# Nanobody substitutions against a Caulobacteraceae HPt domain-containing protein

Target, an HPt domain-containing protein from Caulobacteraceae: MTTADPLAPLRAKFLVRVADDLARLRAADTSMKDRHYIVHRLAGAAGVFGYAGVTDLARDLDDLLLDQGEAPPEAFAELIAALEGLG

Starting nanobody, numbered sequentially along the chain: EVQLVESGGGVVQPGGSLRLSCAASGSVSSDNTMAWYRQAPGKQRELVALIDRVDDDLSADSVKGRFTISRVNAKDTVYLQMNSLRPEDTALYYCYMYRLPGRGYYDYWGQGTLVTVSS

Backbone model:
Amino acid sequence: MTTADPLAPLRAKFLVRVADDLARLRAADTSMKDRHYIVHRLAGAAGVFGYAGVTDLARDLDDLLLDQGEAPPEAFAELIAALEGLG
Amino acid sequence: EVQLVESGGGVVQPGGSLRLSCAASGSVSSDNTMAWYRQAPGKQRELVALIDRVDDDLSADSVKGRFTISRVNAKDTVYLQMNSLRPEDTALYYCYMYRLPGRGYYDYWGQGTLVTVSS
């Protein structure tokens, strides 16, 4: 049931982009630079659509990547799980 | 405190073009997502286009190929180029900013600029 949602046209496009992002985050050969790009973009955009859990995880991971240039696999796993939950 | 100021609205004939601007002022210091919403008479406000922190944009299918969102990153200024305007594009257009400072977030709305498409 998605009628009358004023965000619906762009929400659908955002979720298509998320599906692509998930595939790239899951792929073993995706560079840390490309992973950081995806995380950085998610931190800004997900909040527009009200996905606060994704926003918080992406912001924290973005900050870690900016500070250290890398992050533990479990941090990416948490974000991936939250993205899978968007549906 | 951030203030969003829209400009560029007006009356235009079908098939015409307008360029809307939205300038952020005040204490704006970081990357943000900016967007345009519109509200036509008797309809719900709808998200039309957004541009994210890395300048990737999304737009509604109803305006695909006709409207282009862009921005000047150094000034947190966003534009909406509207081409091939139709009467159904008549609406009050609102600028929106989503800002992710520290551990919280803020959203800001402009007052709106009116676009009227009629002959």
């Amino acid at each position: 049931m998605t009628t009358a949602d004023p965000l619906a046209p762009l929400r659908a496009k955002f979720l298509v982009r998320v599906a692509d992002d998930l595939a790239r985050l899951r792929a073993a050969d995706t560079s840390m630079k490309d992973r950081h790009y995806i995380v950085h973009r998610l931190a800004g955009a997900a909040g527009v659509f009200g996905y606060a859990g994704v926003t918080d995880l992406a912001r924290d991971l973005d900050d870690l990547l900016l500070d250290q240039g890398e992050a533990p696999p479990e941090a990416f796993a948490e974000l991936i799980a939250a993205l899978e939950g968007l549906g | 405190e951030v203030q969003l100021v829209e400009s560029g609205g007006g009356v235009v004939q079908p098939g015409g073009s307008l360029r809307l601007s939205c300038a952020a002022s005040g204490s704006v210091s970081s990357d943000n997502t900016m967007a345009w919403y519109r509200q036509a008479p008797g309809k719900q406000r709808e998200l039309v286009a957004l541009i994210d922190r890395v300048d990737d944009d999304l737009s509604a299918d109803s305006v695909k190929g006709r409207f282009t969102i862009s921005r000047v990153n150094a000034k947190d200024t966003v534009y909406l180029q509207m081409n091939s305007l139709r009467p159904e594009d008549t609406a009050l257009y609102y600028c929106y900013m989503y800002r992710l400072p520290g551990r919280g977030y803020y959203d800001y709305w402009g007052q709106g600029t009116l676009v009227t498409v009629s002959s």

All structures and binding effects reported here came from a structure prediction model, and none was measured in the laboratory.

## CDR3 and the contacts near target H40

The first mutant combined G102A and Y105S in the binder's CDR3. G102 had hydrogen-bonded through its backbone to target R59, while Y105 had no lasting contact. The calculation favored this mutant, which became the parent. Neither new residue held the target, but the pose shifted: binder Y96 gained a hydrogen bond to target R59 and binder L47 reached target V48, while binder T33 lost its hydrogen bond to target G44. Any benefit was probably indirect.

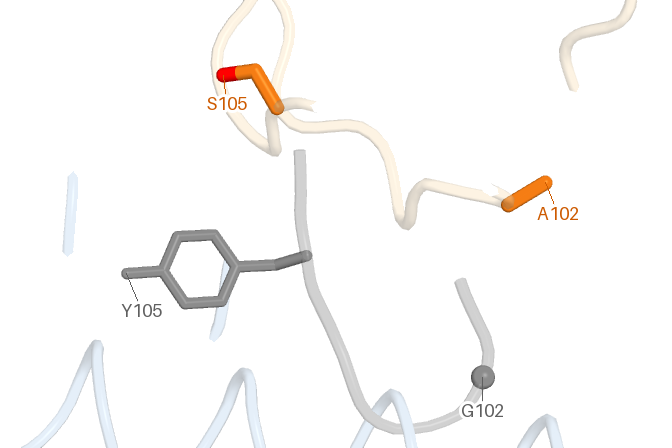
G102A and Y105S, with the old binder laid onto the new pose and no target residue near enough to draw; close-ups show old side chains in gray, new ones in orange and target residues in blue. Only one of the repeated predictions is pictured each time, with dashes for its possible hydrogen bonds; only those that persist from model to model count as bonds in the text.

D31V in CDR1 was paired with D52Y in CDR2. The backbone of D31 had hydrogen-bonded to target H40, and D52 had formed a salt bridge with target R17. The modelled interaction got weaker, and the parent was kept. V31 rested against H40, and Y52 against target R41 and A45. These contacts apparently did not compensate for the lost polar pairings.

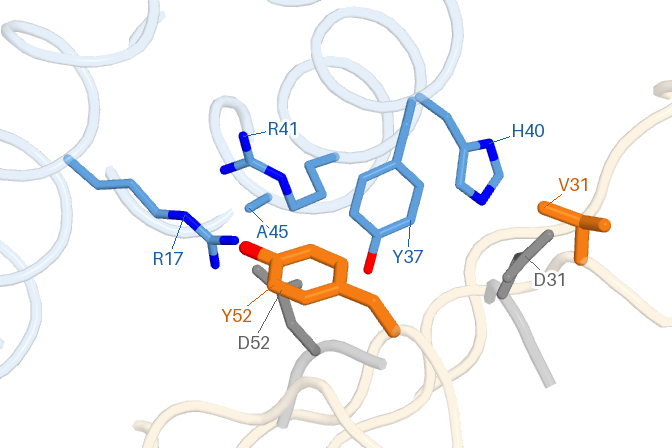
D31V and D52Y with target R17, Y37, H40, R41 and A45.

## The CDR2 and CDR3 faces

The next mutant carried L50T and Y98E. In CDR2, L50 had touched target V48 and F49; in CDR3, Y98 had lain against target H40, A43, G44 and R59 and hydrogen-bonded to D62. The pair was predicted to diminish binding sharply, and the binder could not be placed reliably. Both substitutions removed hydrophobic surface, and a glutamate might also have been repelled by D62.

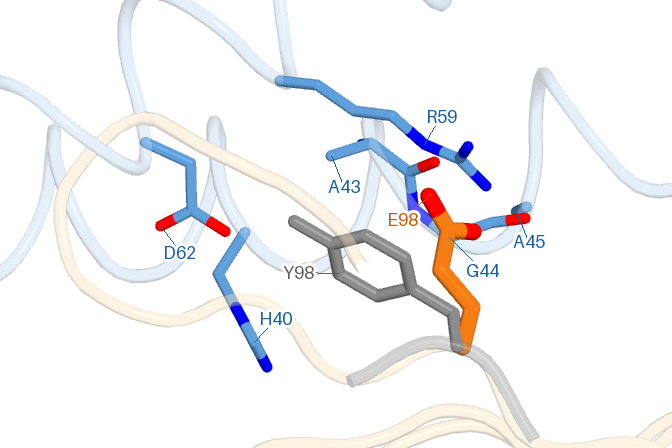
Y98E laid onto the parent's pose, with target H40, A43, G44, A45, R59 and D62.

L50R and L58F altered CDR2 leucines that had contacted target V48 and F49 (L50) and target K13, F14 and R17 (L58). This mutant was strongly disfavored by the calculation and had no dependable binding mode. As with threonine, a polar residue at 50 probably suited the nonpolar patch poorly, although F58 could also have contributed.

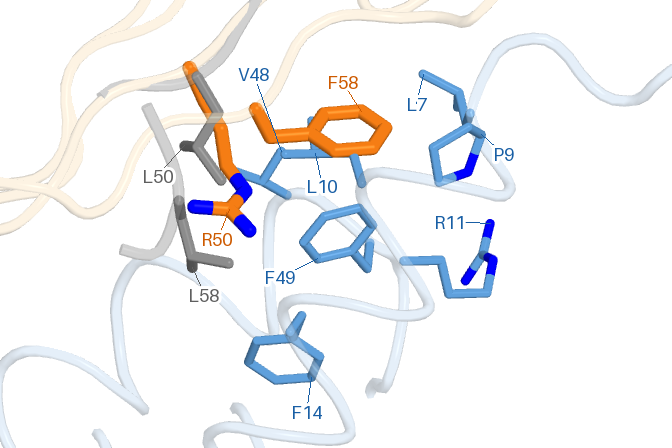
L50R and L58F laid onto the parent's pose, with target L7, P9, L10, R11, F14, V48 and F49.

T33S in CDR1 was tested with D57G in CDR2. T33 had sat against target G44, and the backbone of D57 had hydrogen-bonded to target K13. A weaker modelled interaction resulted. The pose moved, S33 only grazed target G44, A45 and V48, and G57 made no stable contact. Threonine's methyl group may have helped fill the space over G44, or glycine may have loosened the loop.

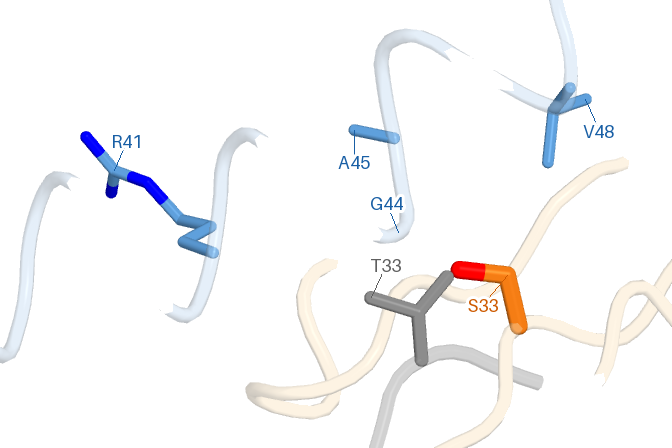
T33S with target R41, G44, A45 and V48.

Y98G and L100V both shortened CDR3 side chains. Y98 had spanned target H40, A43, G44, R59 and D62, while L100 had touched target D62, D63 and L66. Predicted binding fell steeply, leaving no reliable pose. Removing the ring at 98 plausibly left a gap over the small target residues A43 and G44, but its effect was not isolated.

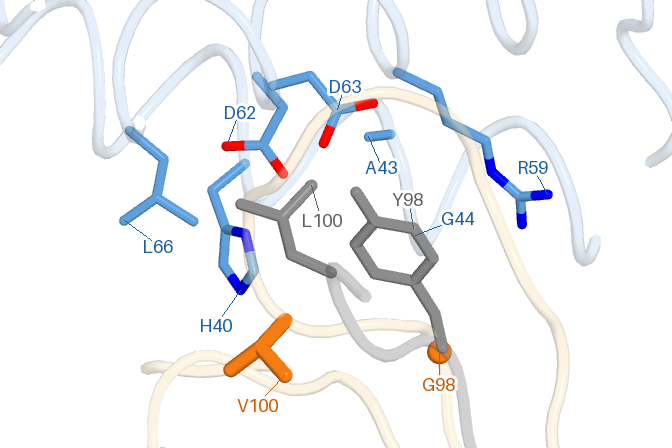
Y98G and L100V laid onto the parent's pose, with target H40, A43, G44, R59, D62, D63 and L66.

D31Y and L58R replaced the residue whose backbone bonded to target H40 and the leucine beside target K13, F14 and R17. The calculation heavily disfavored the mutant and did not settle on a placement. Arginine at 58 would have brought positive charge close to K13 and R17, a possible source of repulsion.

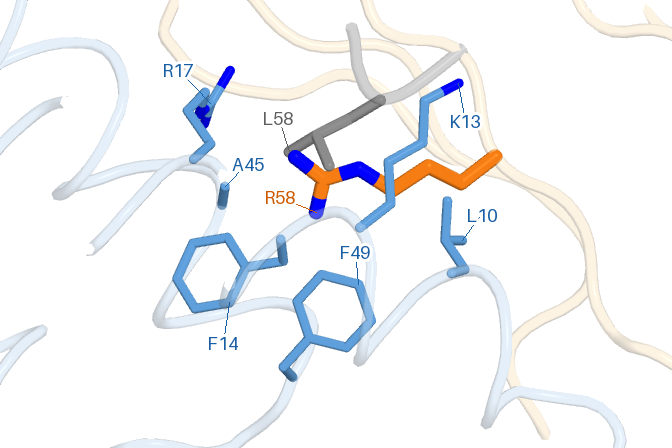
L58R laid onto the parent's pose, with target L10, K13, F14, R17, A45 and F49.

L58F was then combined with L100Y, putting rings in place of the leucines that touched target K13, F14 and R17 and target D62, D63 and L66, respectively. The modelled interaction became much weaker, and the pose was uncertain. Both mutants containing F58 had fared this way, suggesting that hydrophobicity alone was insufficient there, though each carried another substitution.

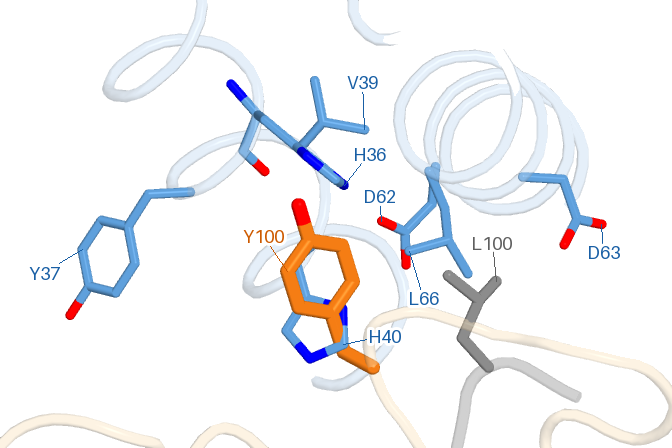
L100Y laid onto the parent's pose, with target H36, Y37, V39, H40, D62, D63 and L66.

## Around target G44, V48 and F14

V54N in CDR2 accompanied Y98F in CDR3. V54 had made no steady contact, whereas Y98 had lain over target H40, A43, G44 and R59 with a hydrogen bond to D62. The substitutions were predicted to boost binding and were carried forward as the new parent. In a shifted pose, N54 hydrogen-bonded to the backbone of target Y37 and touched Y37 and R41, while F98 covered target G44, G47 and V48. Glycines expose a flat surface that suits a nonpolar ring, which may have offset the lost bond to D62. Either substitution could have supplied the gain.

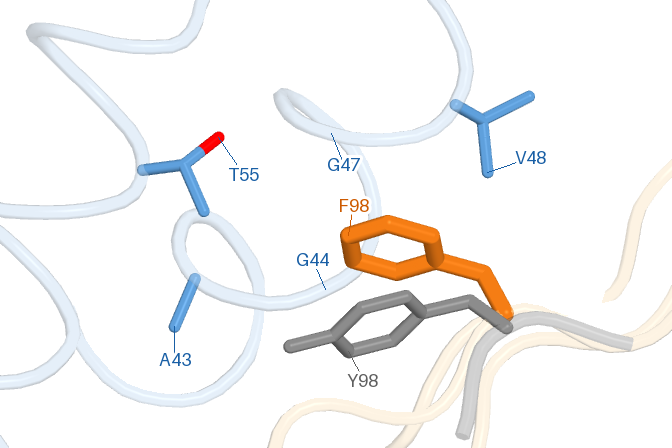
Y98F, with the old binder laid onto the new pose, beside target A43, G44, G47, V48 and T55.

N32S and T33D changed adjacent CDR1 residues, of which only T33 had a steady contact, with target V48. The mutant was strongly disfavored by the calculation, with no trustworthy pose. Aspartate is costly to remove from water and would probably have found no charged partner beside V48.

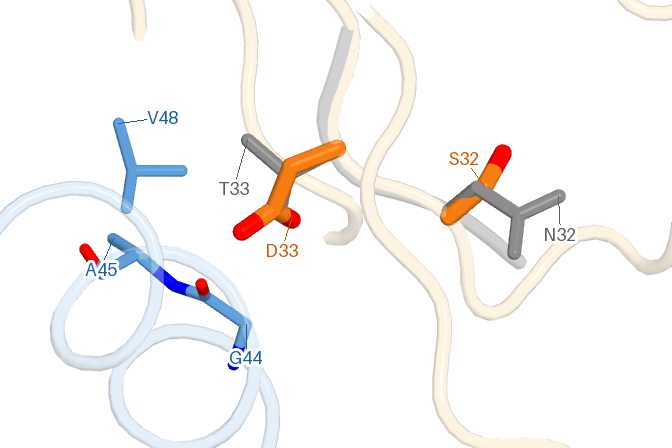
N32S and T33D laid onto the parent's pose, with target G44, A45 and V48.

T33D was next paired with D57I. T33 had touched target V48, and D57 had no persistent contact in this parent. Again the modelled interaction weakened greatly, and the binder's position was unresolved. The same result with a different companion pointed to D33 as the likely cause.

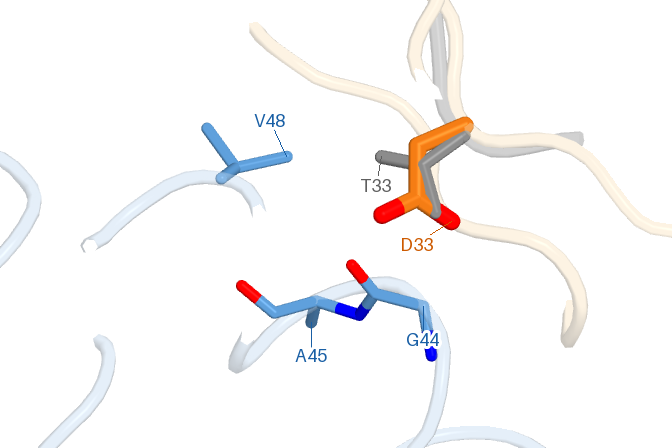
T33D laid onto the parent's pose, with target G44, A45 and V48.

L58S and S59A lay side by side in CDR2. L58 had rested on target L10 and F14, and the backbone of S59 had hydrogen-bonded to target K13. They were predicted to diminish binding greatly, and no convincing pose emerged. Alanine retains the backbone groups, so loss of the leucine was the likelier explanation. Together with F58 and R58, this suggested a preference for a medium-sized aliphatic side chain.

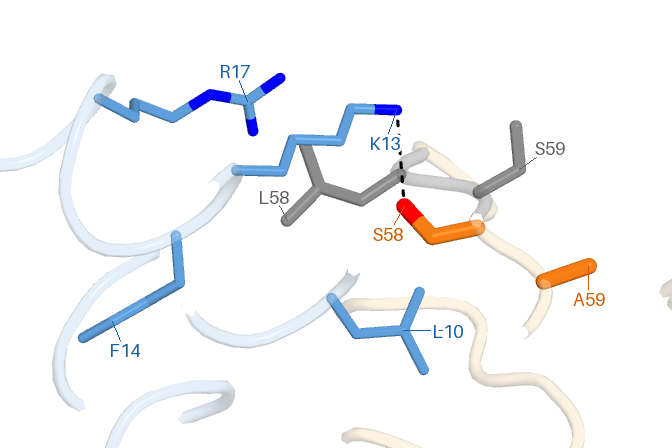
L58S and S59A with target L10, K13, F14 and R17.

## CDR3 near target R59, and the CDR1 contacts

P101R was combined with A102G, which restored the starting glycine. The backbone of P101 had hydrogen-bonded to target R59, which A102 only brushed. The modelled interaction got stronger, and this mutant became the parent. R101 made no steady contact and G102 remained marginal, but the backbone of binder R103 now bonded to R59, and binder L50 regained target V48. A more flexible loop may have allowed this adjustment; the new side chains' contacts did not explain the gain.

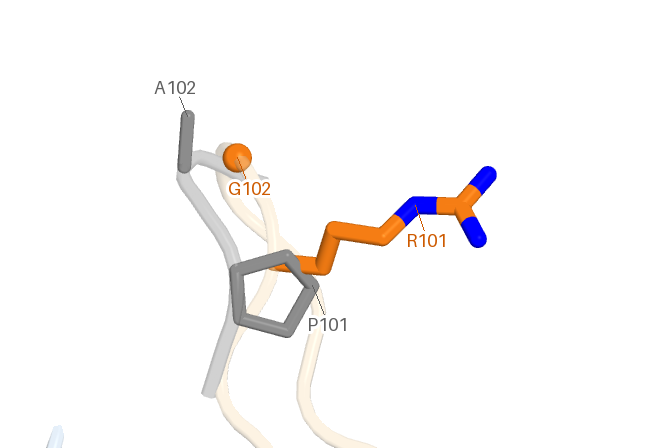
P101R and A102G, with no target residue near enough to draw.

N32S and T33D were tested again on this parent, where N32 remained free of steady contacts and T33 touched target G44 and V48. The calculation strongly disfavored them and gave no reliable placement. The altered CDR3 evidently did not offset the probable cost of a charge at 33.

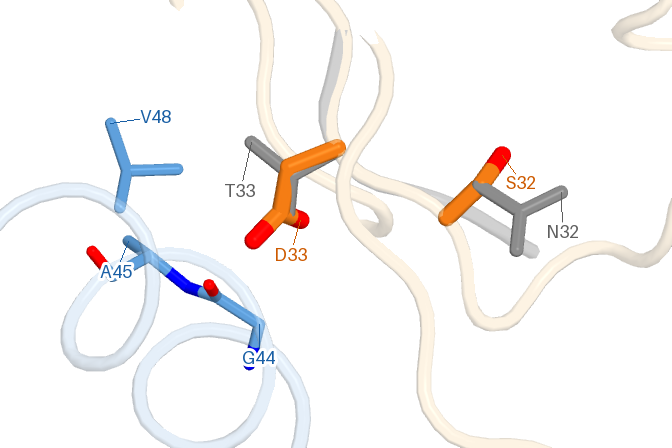
N32S and T33D laid onto the updated parent's pose, with target G44, A45 and V48.

Another CDR3 mutant carried L100M and R103Y. L100 had contacted target A43 and R59. R103 had formed a salt bridge with target D60 and a backbone hydrogen bond to R59, despite their like charges. Predicted binding diminished. M100 kept the leucine's contacts and added target T55, whereas Y103 no longer engaged the target, so the loss probably arose at 103.

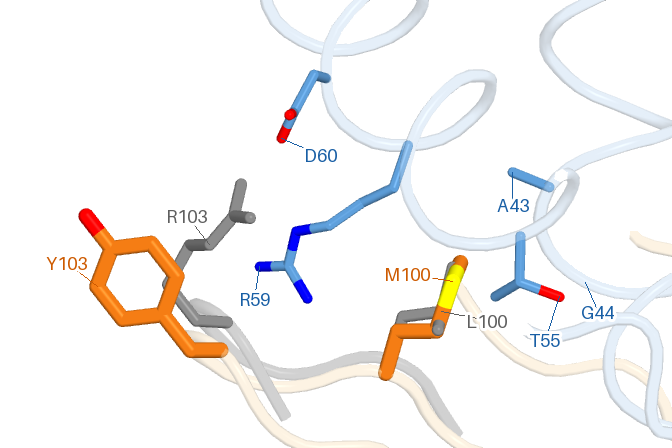
L100M and R103Y with target A43, G44, T55, R59 and D60.

D31Y was paired with Y96L in CDR3. D31 had hydrogen-bonded to target H40, and Y96 had leaned on target V48. The modelled interaction was far weaker. Neither replacement held a contact, and new hydrogen bonds from binder T33 and R53 did not compensate. Leucine may have been too short to reach V48, while tyrosine at 31 did not reproduce the bond to H40.

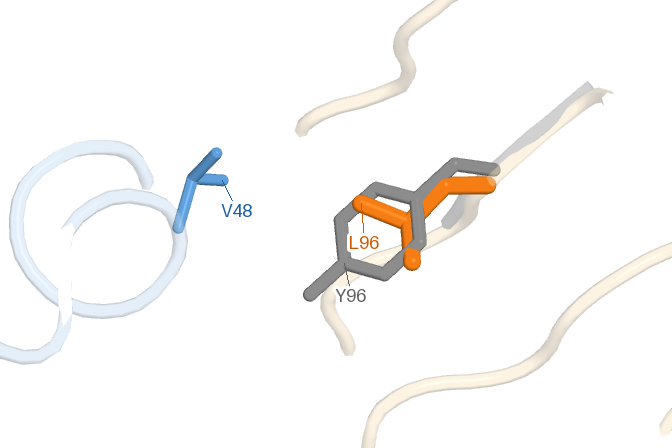
Y96L with target V48.

## CDR2 beside target R17, Y37 and R41

D52Y and N54W introduced large rings into CDR2. D52 had formed a salt bridge with target R17 and touched R41, and N54 had hydrogen-bonded to the backbone of target Y37. The mutant was heavily disfavored by the calculation, and its pose could not be established. Y52 had earlier cost the salt bridge without abolishing the pose, so tryptophan may have added crowding, although the parents differed.

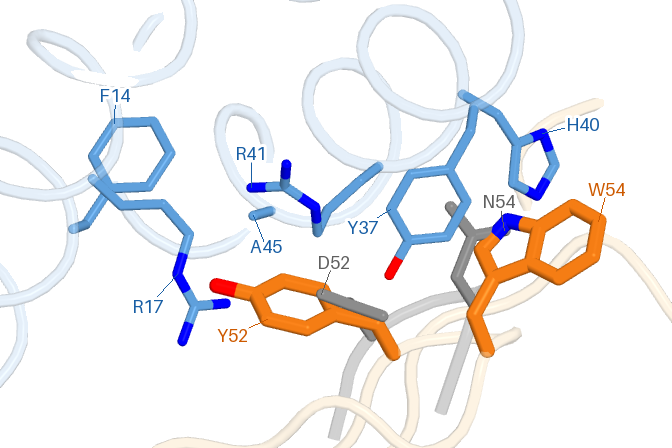
D52Y and N54W with target F14, R17, Y37, H40, R41 and A45.

D31G and D56S each removed an aspartate. D31 had hydrogen-bonded to target H40, while D56 in CDR2 had a hydrogen bond to target Y37 and a salt bridge with R41. The pair was predicted to diminish binding, and the parent was retained. G31 lost contact, and S56 only skimmed target R17, Y37 and R41. This basic surface appeared to prefer acidic partners.

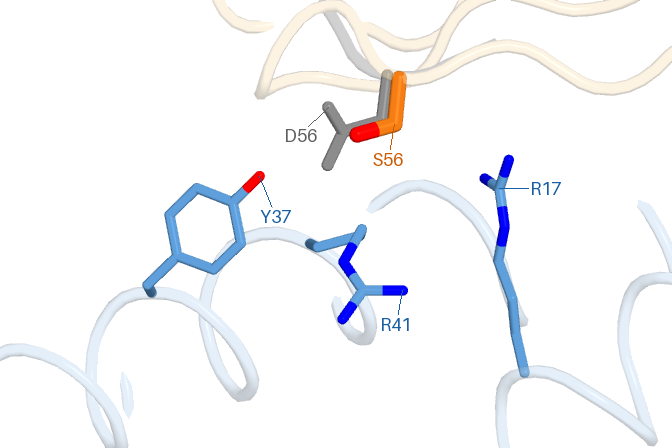
D56S with target R17, Y37 and R41.

## The resulting interface

The best design was the parent produced by P101R and A102G, which differed from the start by V54N, Y98F, P101R and Y105S. Its predicted binding was far stronger than the starting design's, and its modelled interface was moderately confident.

Final sequence: EVQLVESGGGVVQPGGSLRLSCAASGSVSSDNTMAWYRQAPGKQRELVALIDRNDDDLSADSVKGRFTISRVNAKDTVYLQMNSLRPEDTALYYCYMFRLRGRGSYDYWGQGTLVTVSS

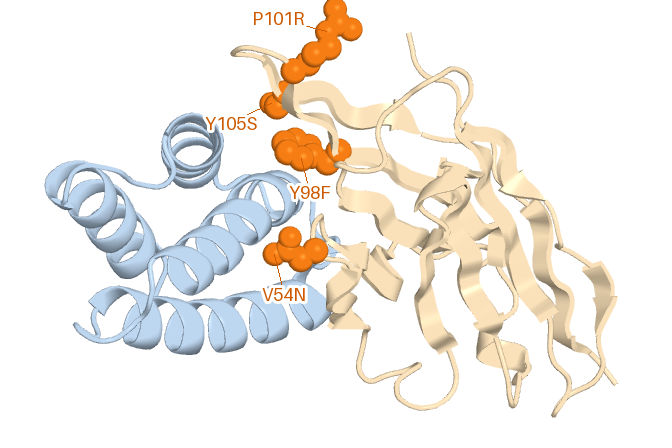
The final complex, with the target in pale blue, the binder in pale orange and side chains that differ from the start as orange spheres.

Because substitutions came in pairs, preferences at single positions remained inferences. The predictions favored nonpolar cover for target L7, L10, F14, G44, G47, V48 and F49. The binder supplied it through leucines at 50 and 58, aromatic rings at 96 and 98, a small uncharged threonine at 33, and the untested framework residues Y37 and L47.

Around this core, the predictions favored complementary polar groups: binder D52 and D56 for target R17 and R41, D31 for target H40, N54 for the backbone of target Y37, and R103 for target D60. Binder R53 and D61, never varied, also paired with target D62 and K13. The calculation disfavored mutants with charge at binder positions 33, 50, 58 or 98, smaller side chains at 50, 58, 96 or 98, bulky rings at 31, 52, 54, 58 or 100, or neutral replacements for the salt-bridging residues at 52, 56 and 103.